# Reviewing a minibinder interface on ribosomal protein L7ae

The site on the 50S ribosomal protein L7ae from Veillonellaceae posed a mixed chemical problem. Methionine, isoleucine and phenylalanine formed an oily patch, bordered by acidic residues, lysines and polar amides. A binder had to cover the patch while leaving those neighbours access to partners or water.

Target sequence: MTLEDLKQSSAVVGMKETQRAVEKKMAQCVFVASDCDEEIIQFLNNICIQYGVPIISSFTKKEIGRACHIKVKASACAVIDFR

The starting minibinder, 94 residues long: MKSLKEAFKEVRKKVKKEILEEYKDEYEEVYIMKEDGEVDVYLIDKNGDIKVLEIPAAKLFPNYGSEVSEEDVKEAKEKLKKYIERFIEYLKQQ

In silico complex, binder last:
Amino acid sequence: MTLEDLKQSSAVVGMKETQRAVEKKMAQCVFVASDCDEEIIQFLNNICIQYGVPIISSFTKKEIGRACHIKVKASACAVIDFR
Amino acid sequence: MKSLKEAFKEVRKKVKKEILEEYKDEYEEVYIMKEDGEVDVYLIDKNGDIKVLEIPAAKLFPNYGSEVSEEDVKEAKEKLKKYIERFIEYLKQQ
Repeated sequence: MTLEDLKQSSAVVGMKETQRAVEKKMAQCVFVASDCDEEIIQFLNNICIQYGVPIISSFTKKEIGRACHIKVKASACAVIDFR
Repeated sequence: MKSLKEAFKEVRKKVKKEILEEYKDEYEEVYIMKEDGEVDVYLIDKNGDIKVLEIPAAKLFPNYGSEVSEEDVKEAKEKLKKYIERFIEYLKQQ
């Protein structure tokens, strides 16, 4: 999944919002910033494995924020494919 | 003397090790995250249940300069560990 795919998707933004989306089984995919706190990356990797959610960690906070249509950096987001 | 970022990483590493050793019968994982002036402690028990303790970063490292002394590191470690221990004790009373 690419940044272009994220740009065209509905997503929740933020570490805690991403966590909740994964736990509620609403997340199709998670993006976590390569340049955020390593503890955040490790935590999100672990819960995504537990819940079987694909996770991508190759993009920066700036790139993720921009792809999620916000004016600020984002440490994480979850793609929502649920109506 | 060291940067705030380096000091926090040292404090986190020491506290995680100590908490996991002392509470290994209760918690399997501990994460200590820092973002936007907040330190969030995640405690994960053997059932996968998560409890979160939120601490303003300024309570561990006051807003003075960019340099952190070894004594500041020691104090921050003791404070963070104490906050976590009190939180665990609070959870046991529920």

All structures and binding effects here were computed, and experiments might show otherwise.

## The first strand and the hydrophobic patch

Trial 1 combined Y31R and Y42D. Binder Y31, on the first strand, lay against target Q42 and F43 and hydrogen-bonded to N46. Binder Y42, on the second, contacted target M15 and F43 and hydrogen-bonded to Q19. The pair was expected to lower affinity sharply. No reliable complex emerged, probably because charges made poor substitutes for rings around target F43.

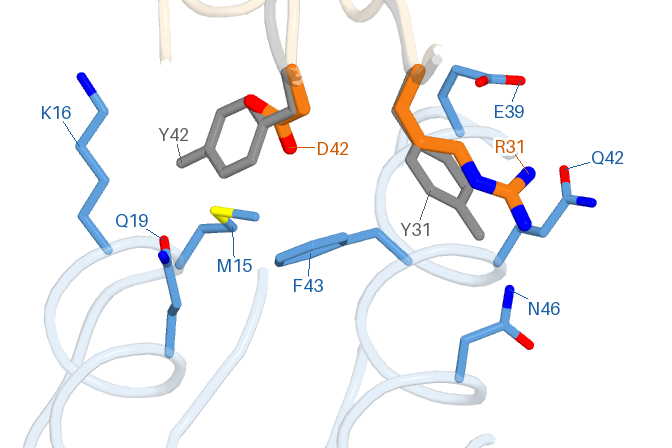
Y31R and Y42D overlaid on the earlier pose near target M15, Q19, F43 and N46, with old side chains gray, new ones orange and target residues blue. The close-ups each come from a single predicted structure, whose polar contacts are dashed; only those that persist from model to model count as bonds in the text.

Trial 2 made Y31K alone, replacing the ring beside target Q42, F43 and N46. The variant's predicted grip loosened greatly. It found no settled position, suggesting that lysine could not replace the broad, flat face of tyrosine.

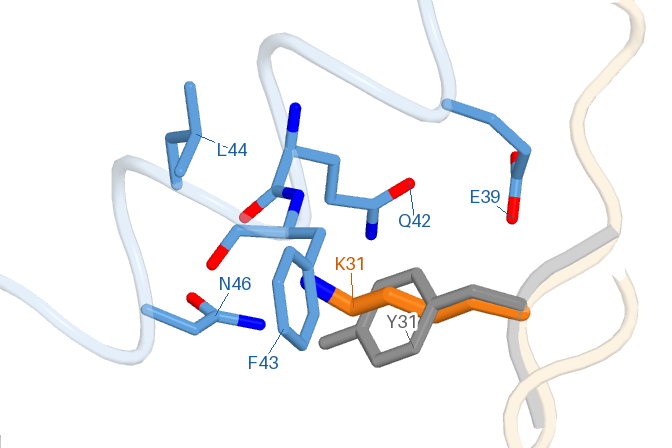
Y31K overlaid on the earlier pose beside target Q42, F43 and N46.

Trial 3 paired Y31F, removing the hydroxyl near target N46, with I32N, at a residue whose backbone hydrogen-bonded to target E39. Were the binder to take on both, the predicted result would be a large loss of binding. Its placement became uncertain. Either the missing hydroxyl or asparagine's weaker preference for strands could have been responsible.

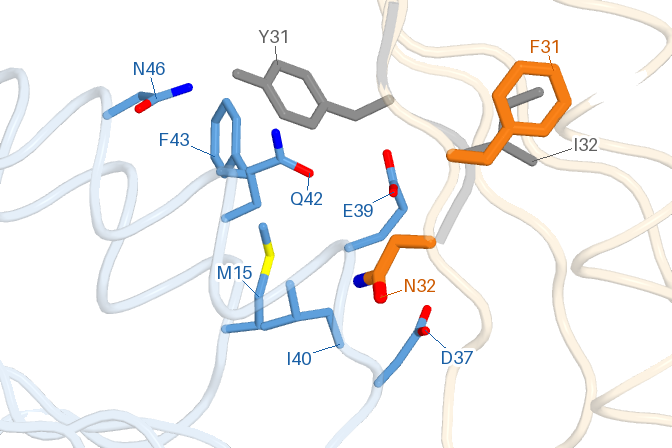
Y31F and I32N overlaid on the earlier pose near target E39, F43 and N46.

Trial 4 introduced I32T and M33L. Binder I32 supplied that backbone bond, while M33 reached among target M15, E39, I40 and F43. Modelled binding moved far downward from the working design. No dependable pose remained. Branched leucine may have fitted poorly, or threonine may have weakened the strand's support.

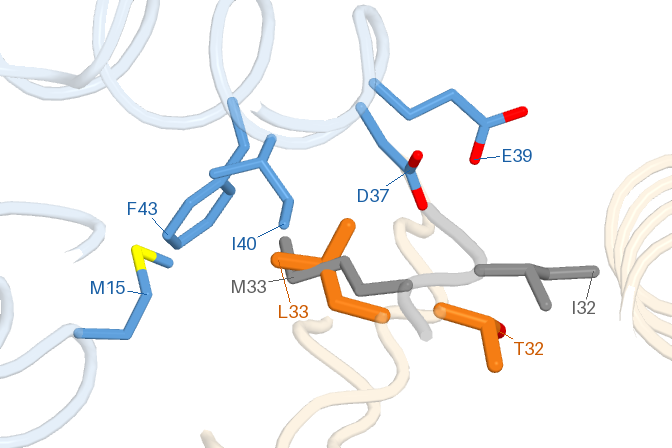
I32T and M33L with target M15, E39, I40 and F43.

Trial 5 tried Y31S at the tyrosine resting against target Q42 and F43. For this binder, the mutation was predicted to hinder binding severely. The complex was poorly defined, implying that a hydroxyl on a short side chain could not stand in for tyrosine.

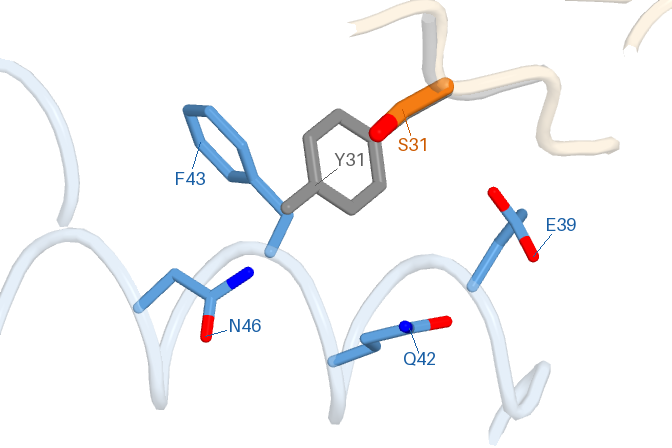
Y31S overlaid on the earlier pose beside target Q42, F43 and N46.

Trial 6 made M33D, replacing the methionine among target M15, E39, I40 and F43. In the prediction, it appeared to impair binding greatly. No convincing arrangement was found, plausibly because aspartate brought negative charge into an oily patch beside target acids.

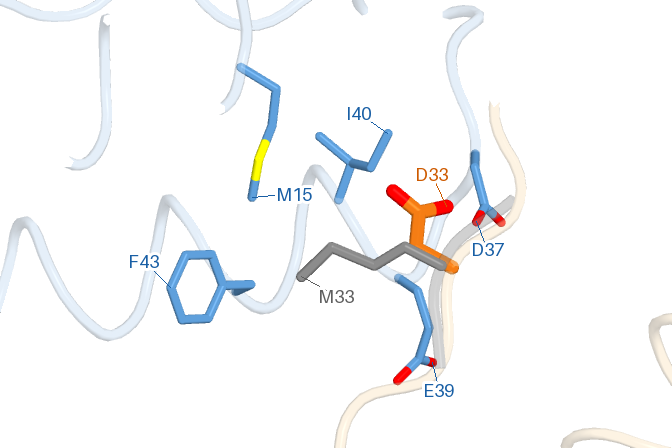
M33D overlaid on the earlier pose among target M15, D37, E39, I40 and F43.

## The acidic edge and its neighbours

Trial 7 combined R12P and K34R. Binder R12, in the first helix, formed salt bridges with target D37 and E38 and touched E39. The backbone of binder K34 hydrogen-bonded to target D37. These mutations were expected to reduce affinity steeply. The binder could not be placed reliably. Proline probably disturbed the helix as well as removing a charge, although its effect was not isolated.

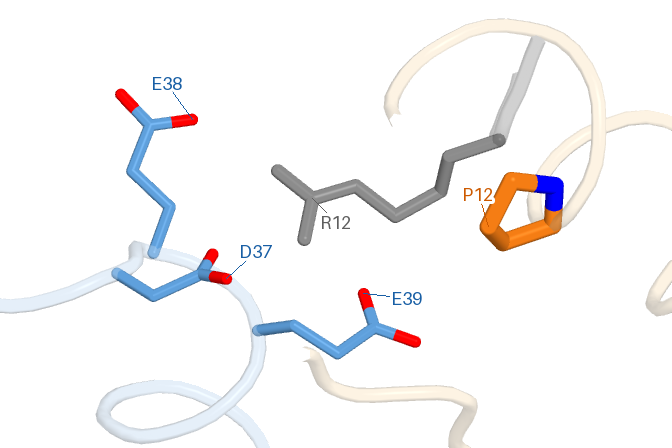
R12P with target D37, E38 and E39.

Trial 8 made K16M in the same binder helix, where lysine had formed a salt bridge with target E39. The modelled grip slackened drastically. No trustworthy pose resulted. Since methionine has a similar length, the missing charge was the likely cause.

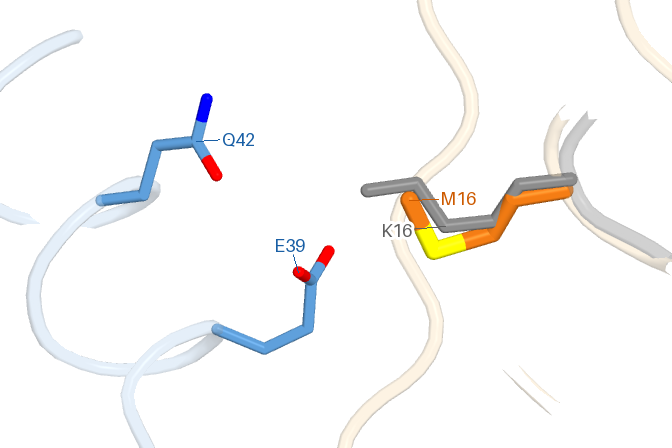
Binder K16M overlaid on the earlier pose near target E39 and Q42.

Trial 9 joined I32Q, at the backbone link to target E39, with Y42S, at the ring contacting target M15, Q19 and F43. Adopting both would, by prediction, bring a heavy loss of binding. The docking was unresolved. Serine probably left the patch uncovered, though glutamine may also have unsettled the first strand.

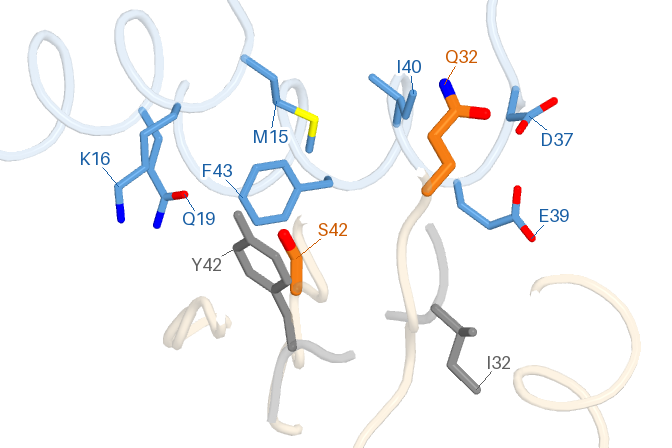
I32Q and Y42S with target M15, Q19, E39 and F43.

Trial 10 changed both ends of the first strand with E29N and E35Y. Binder E29 only grazed target N46, while binder E35 contacted target I40 and hydrogen-bonded to S75. Computed binding moved neither clearly up nor down, and the pair was not kept. N29 had no lasting target contact, and Y35 retained target I40 but lost the hydrogen bond. New contacts from binder R12 and Y31 to target E39 may have compensated.

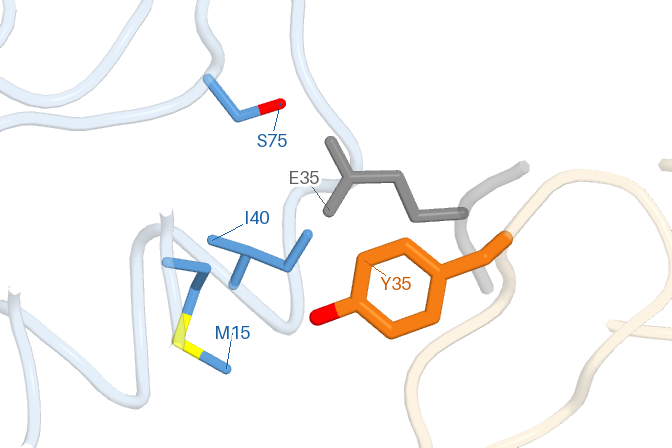
E35Y with target M15, I40 and S75.

Trial 11 combined R12E, at the arginine paired with target D37 and E38, and Y42H, at the tyrosine over target M15, Q19 and F43. Together they were predicted to hinder binding strongly. No clear complex formed in the model. Repulsion between acids was a plausible cause, as was histidine's smaller, more polar ring.

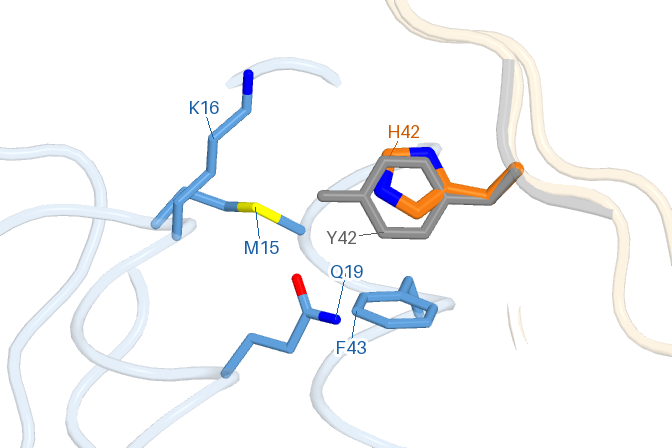
Y42H overlaid on the earlier pose near target M15, K16, Q19 and F43.

## The face of the sheet and its rim

Trial 12, still built on the starting sequence, introduced M33A and L60I. Binder M33 contacted target M15, E39, I40 and F43, whereas binder loop residue L60 had no persistent target partner. The pair appeared to improve predicted binding greatly and entered the working design.

A33 sat against target D37 and I40, and I60 stayed out of the interface. Binder E35 gained a salt bridge to target K61, binder I44 met target F43, and binder I50 met target E23. Binder D40 lost its bridge to target K16, and binder Y42 its packing against target Q19. Alanine may have let the sheet settle more favourably, but a contribution from L60I could not be excluded.

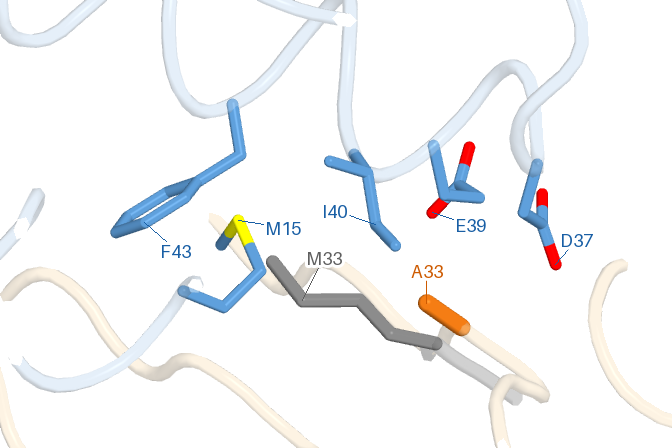
M33A with target M15, D37, E39, I40 and F43.

Trial 13 made E35R and Y42R. Binder E35 now engaged target I40, K61 and S75, and binder Y42 covered target M15 and F43. The mutations were expected to cut affinity substantially. The variant had no credible pose. Arginine at 35 could have repelled target K61, while arginine at 42 would have put charge on the oily patch.

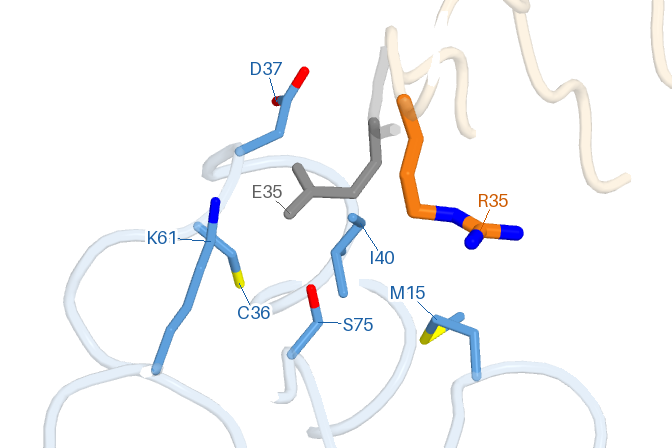
E35R with target D37, I40, K61 and S75.

Trial 14 paired Y42W, at the ring over target M15 and F43, with V52P, at a third-strand valine that brushed target Q19. The predicted grip tightened, and both mutations were carried forward. W42 kept the ring's contacts, reached target I40 and hydrogen-bonded to target Q19, which P52 still only skimmed. Binder R12, Y31 and A33 gained contacts with target E39, while binder I44 left target F43. The larger indole probably covered the patch better, although proline's share was unknown.

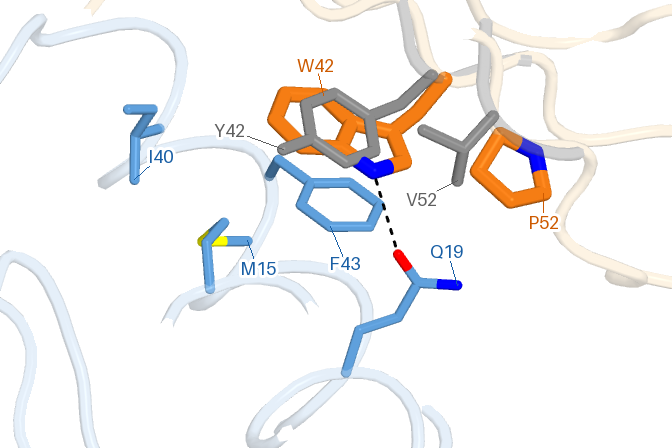
Y42W and V52P with target M15, Q19, I40 and F43.

Trial 15 made D40L on the binder's second strand, where aspartate no longer had a regular target partner. Were the binder to take on leucine, the computed result would be improved binding, so it joined the working design. L40 made no sustained target contact either, and binder R12 lost its salt bridge to target E39. The contacts did not explain the gain.

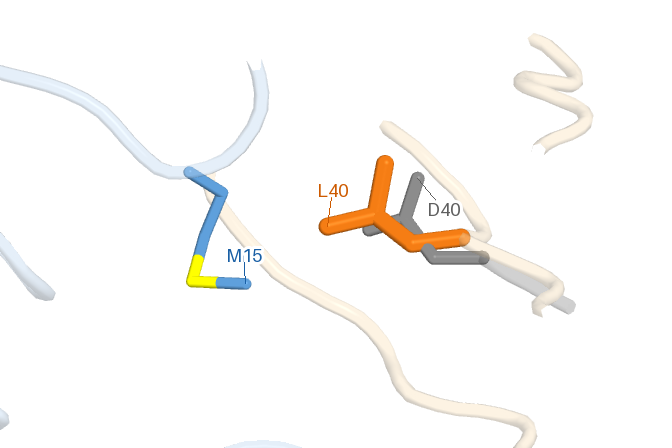
D40L with target M15.

Trial 16 combined E35D and K77V. Binder E35 touched target I40, hydrogen-bonded to S75 and formed a salt bridge with K61. Binder K77, in the second helix, had no consistent target contact. Modelled binding stayed about level, and the working design stood. D35 kept target I40 and S75 but not K61, V77 remained unengaged, and binder E54 lost its bridge to target K16. Those salt bridges therefore seemed dispensable in this variant.

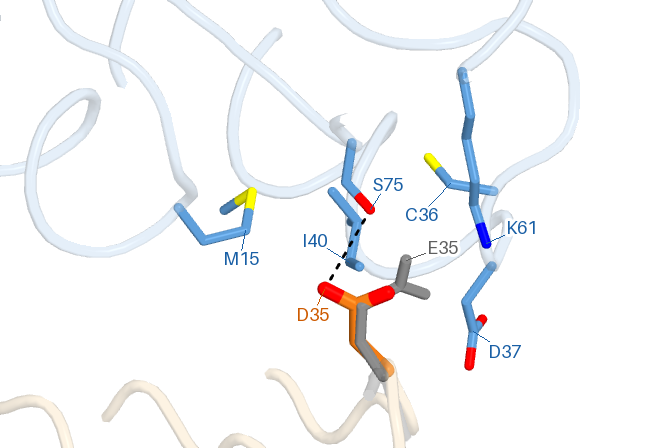
E35D with target D37, I40, K61 and S75.

## The whole interface

The best design came from trial 15 and carried M33A, D40L, Y42W, V52P and L60I. It was predicted to bind far better than the start, with a confidently modelled interface, although the hydrogen bond from binder W42 to target Q19 was absent from the final model.

Final sequence: MKSLKEAFKEVRKKVKKEILEEYKDEYEEVYIAKEDGEVLVWLIDKNGDIKPLEIPAAKIFPNYGSEVSEEDVKEAKEKLKKYIERFIEYLKQQ

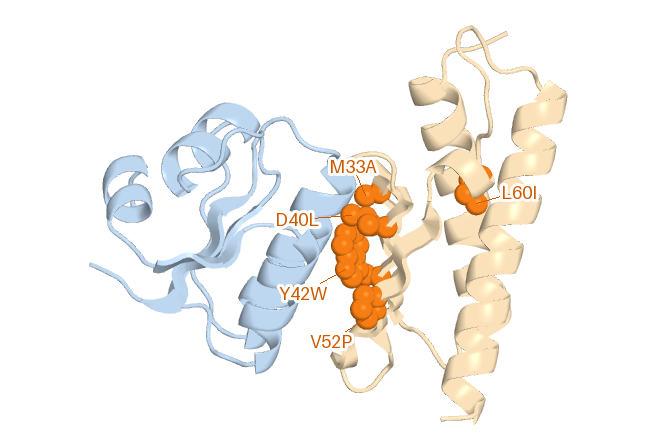
The final complex, with the target pale blue, the binder pale orange and side chains that differ from the start as orange spheres.

The predictions favoured large aromatic side chains around target F43: tyrosine at binder 31, which also bonded to target N46, and tryptophan at binder 42, which also covered target M15 and I40. They favoured small, nonpolar alanine at binder 33, though both it and the tryptophan arrived with companion mutations. Leucine was preferred to aspartate at binder 40 for no evident interface reason.

Along the acidic edge, the favoured designs kept positive side chains at binder 12 and 16, and backbone bonds from binder 32 and 34 to target E39 and D37. Binder 35 was more permissive, accepting tyrosine or aspartate. The predictions argued most directly against losing the ring at binder 31, placing an acid at 33 or removing the charge at 16. Paired mutations also cautioned against proline or glutamate at 12, polar replacements at 32, and small, strongly polar or charged residues at 42.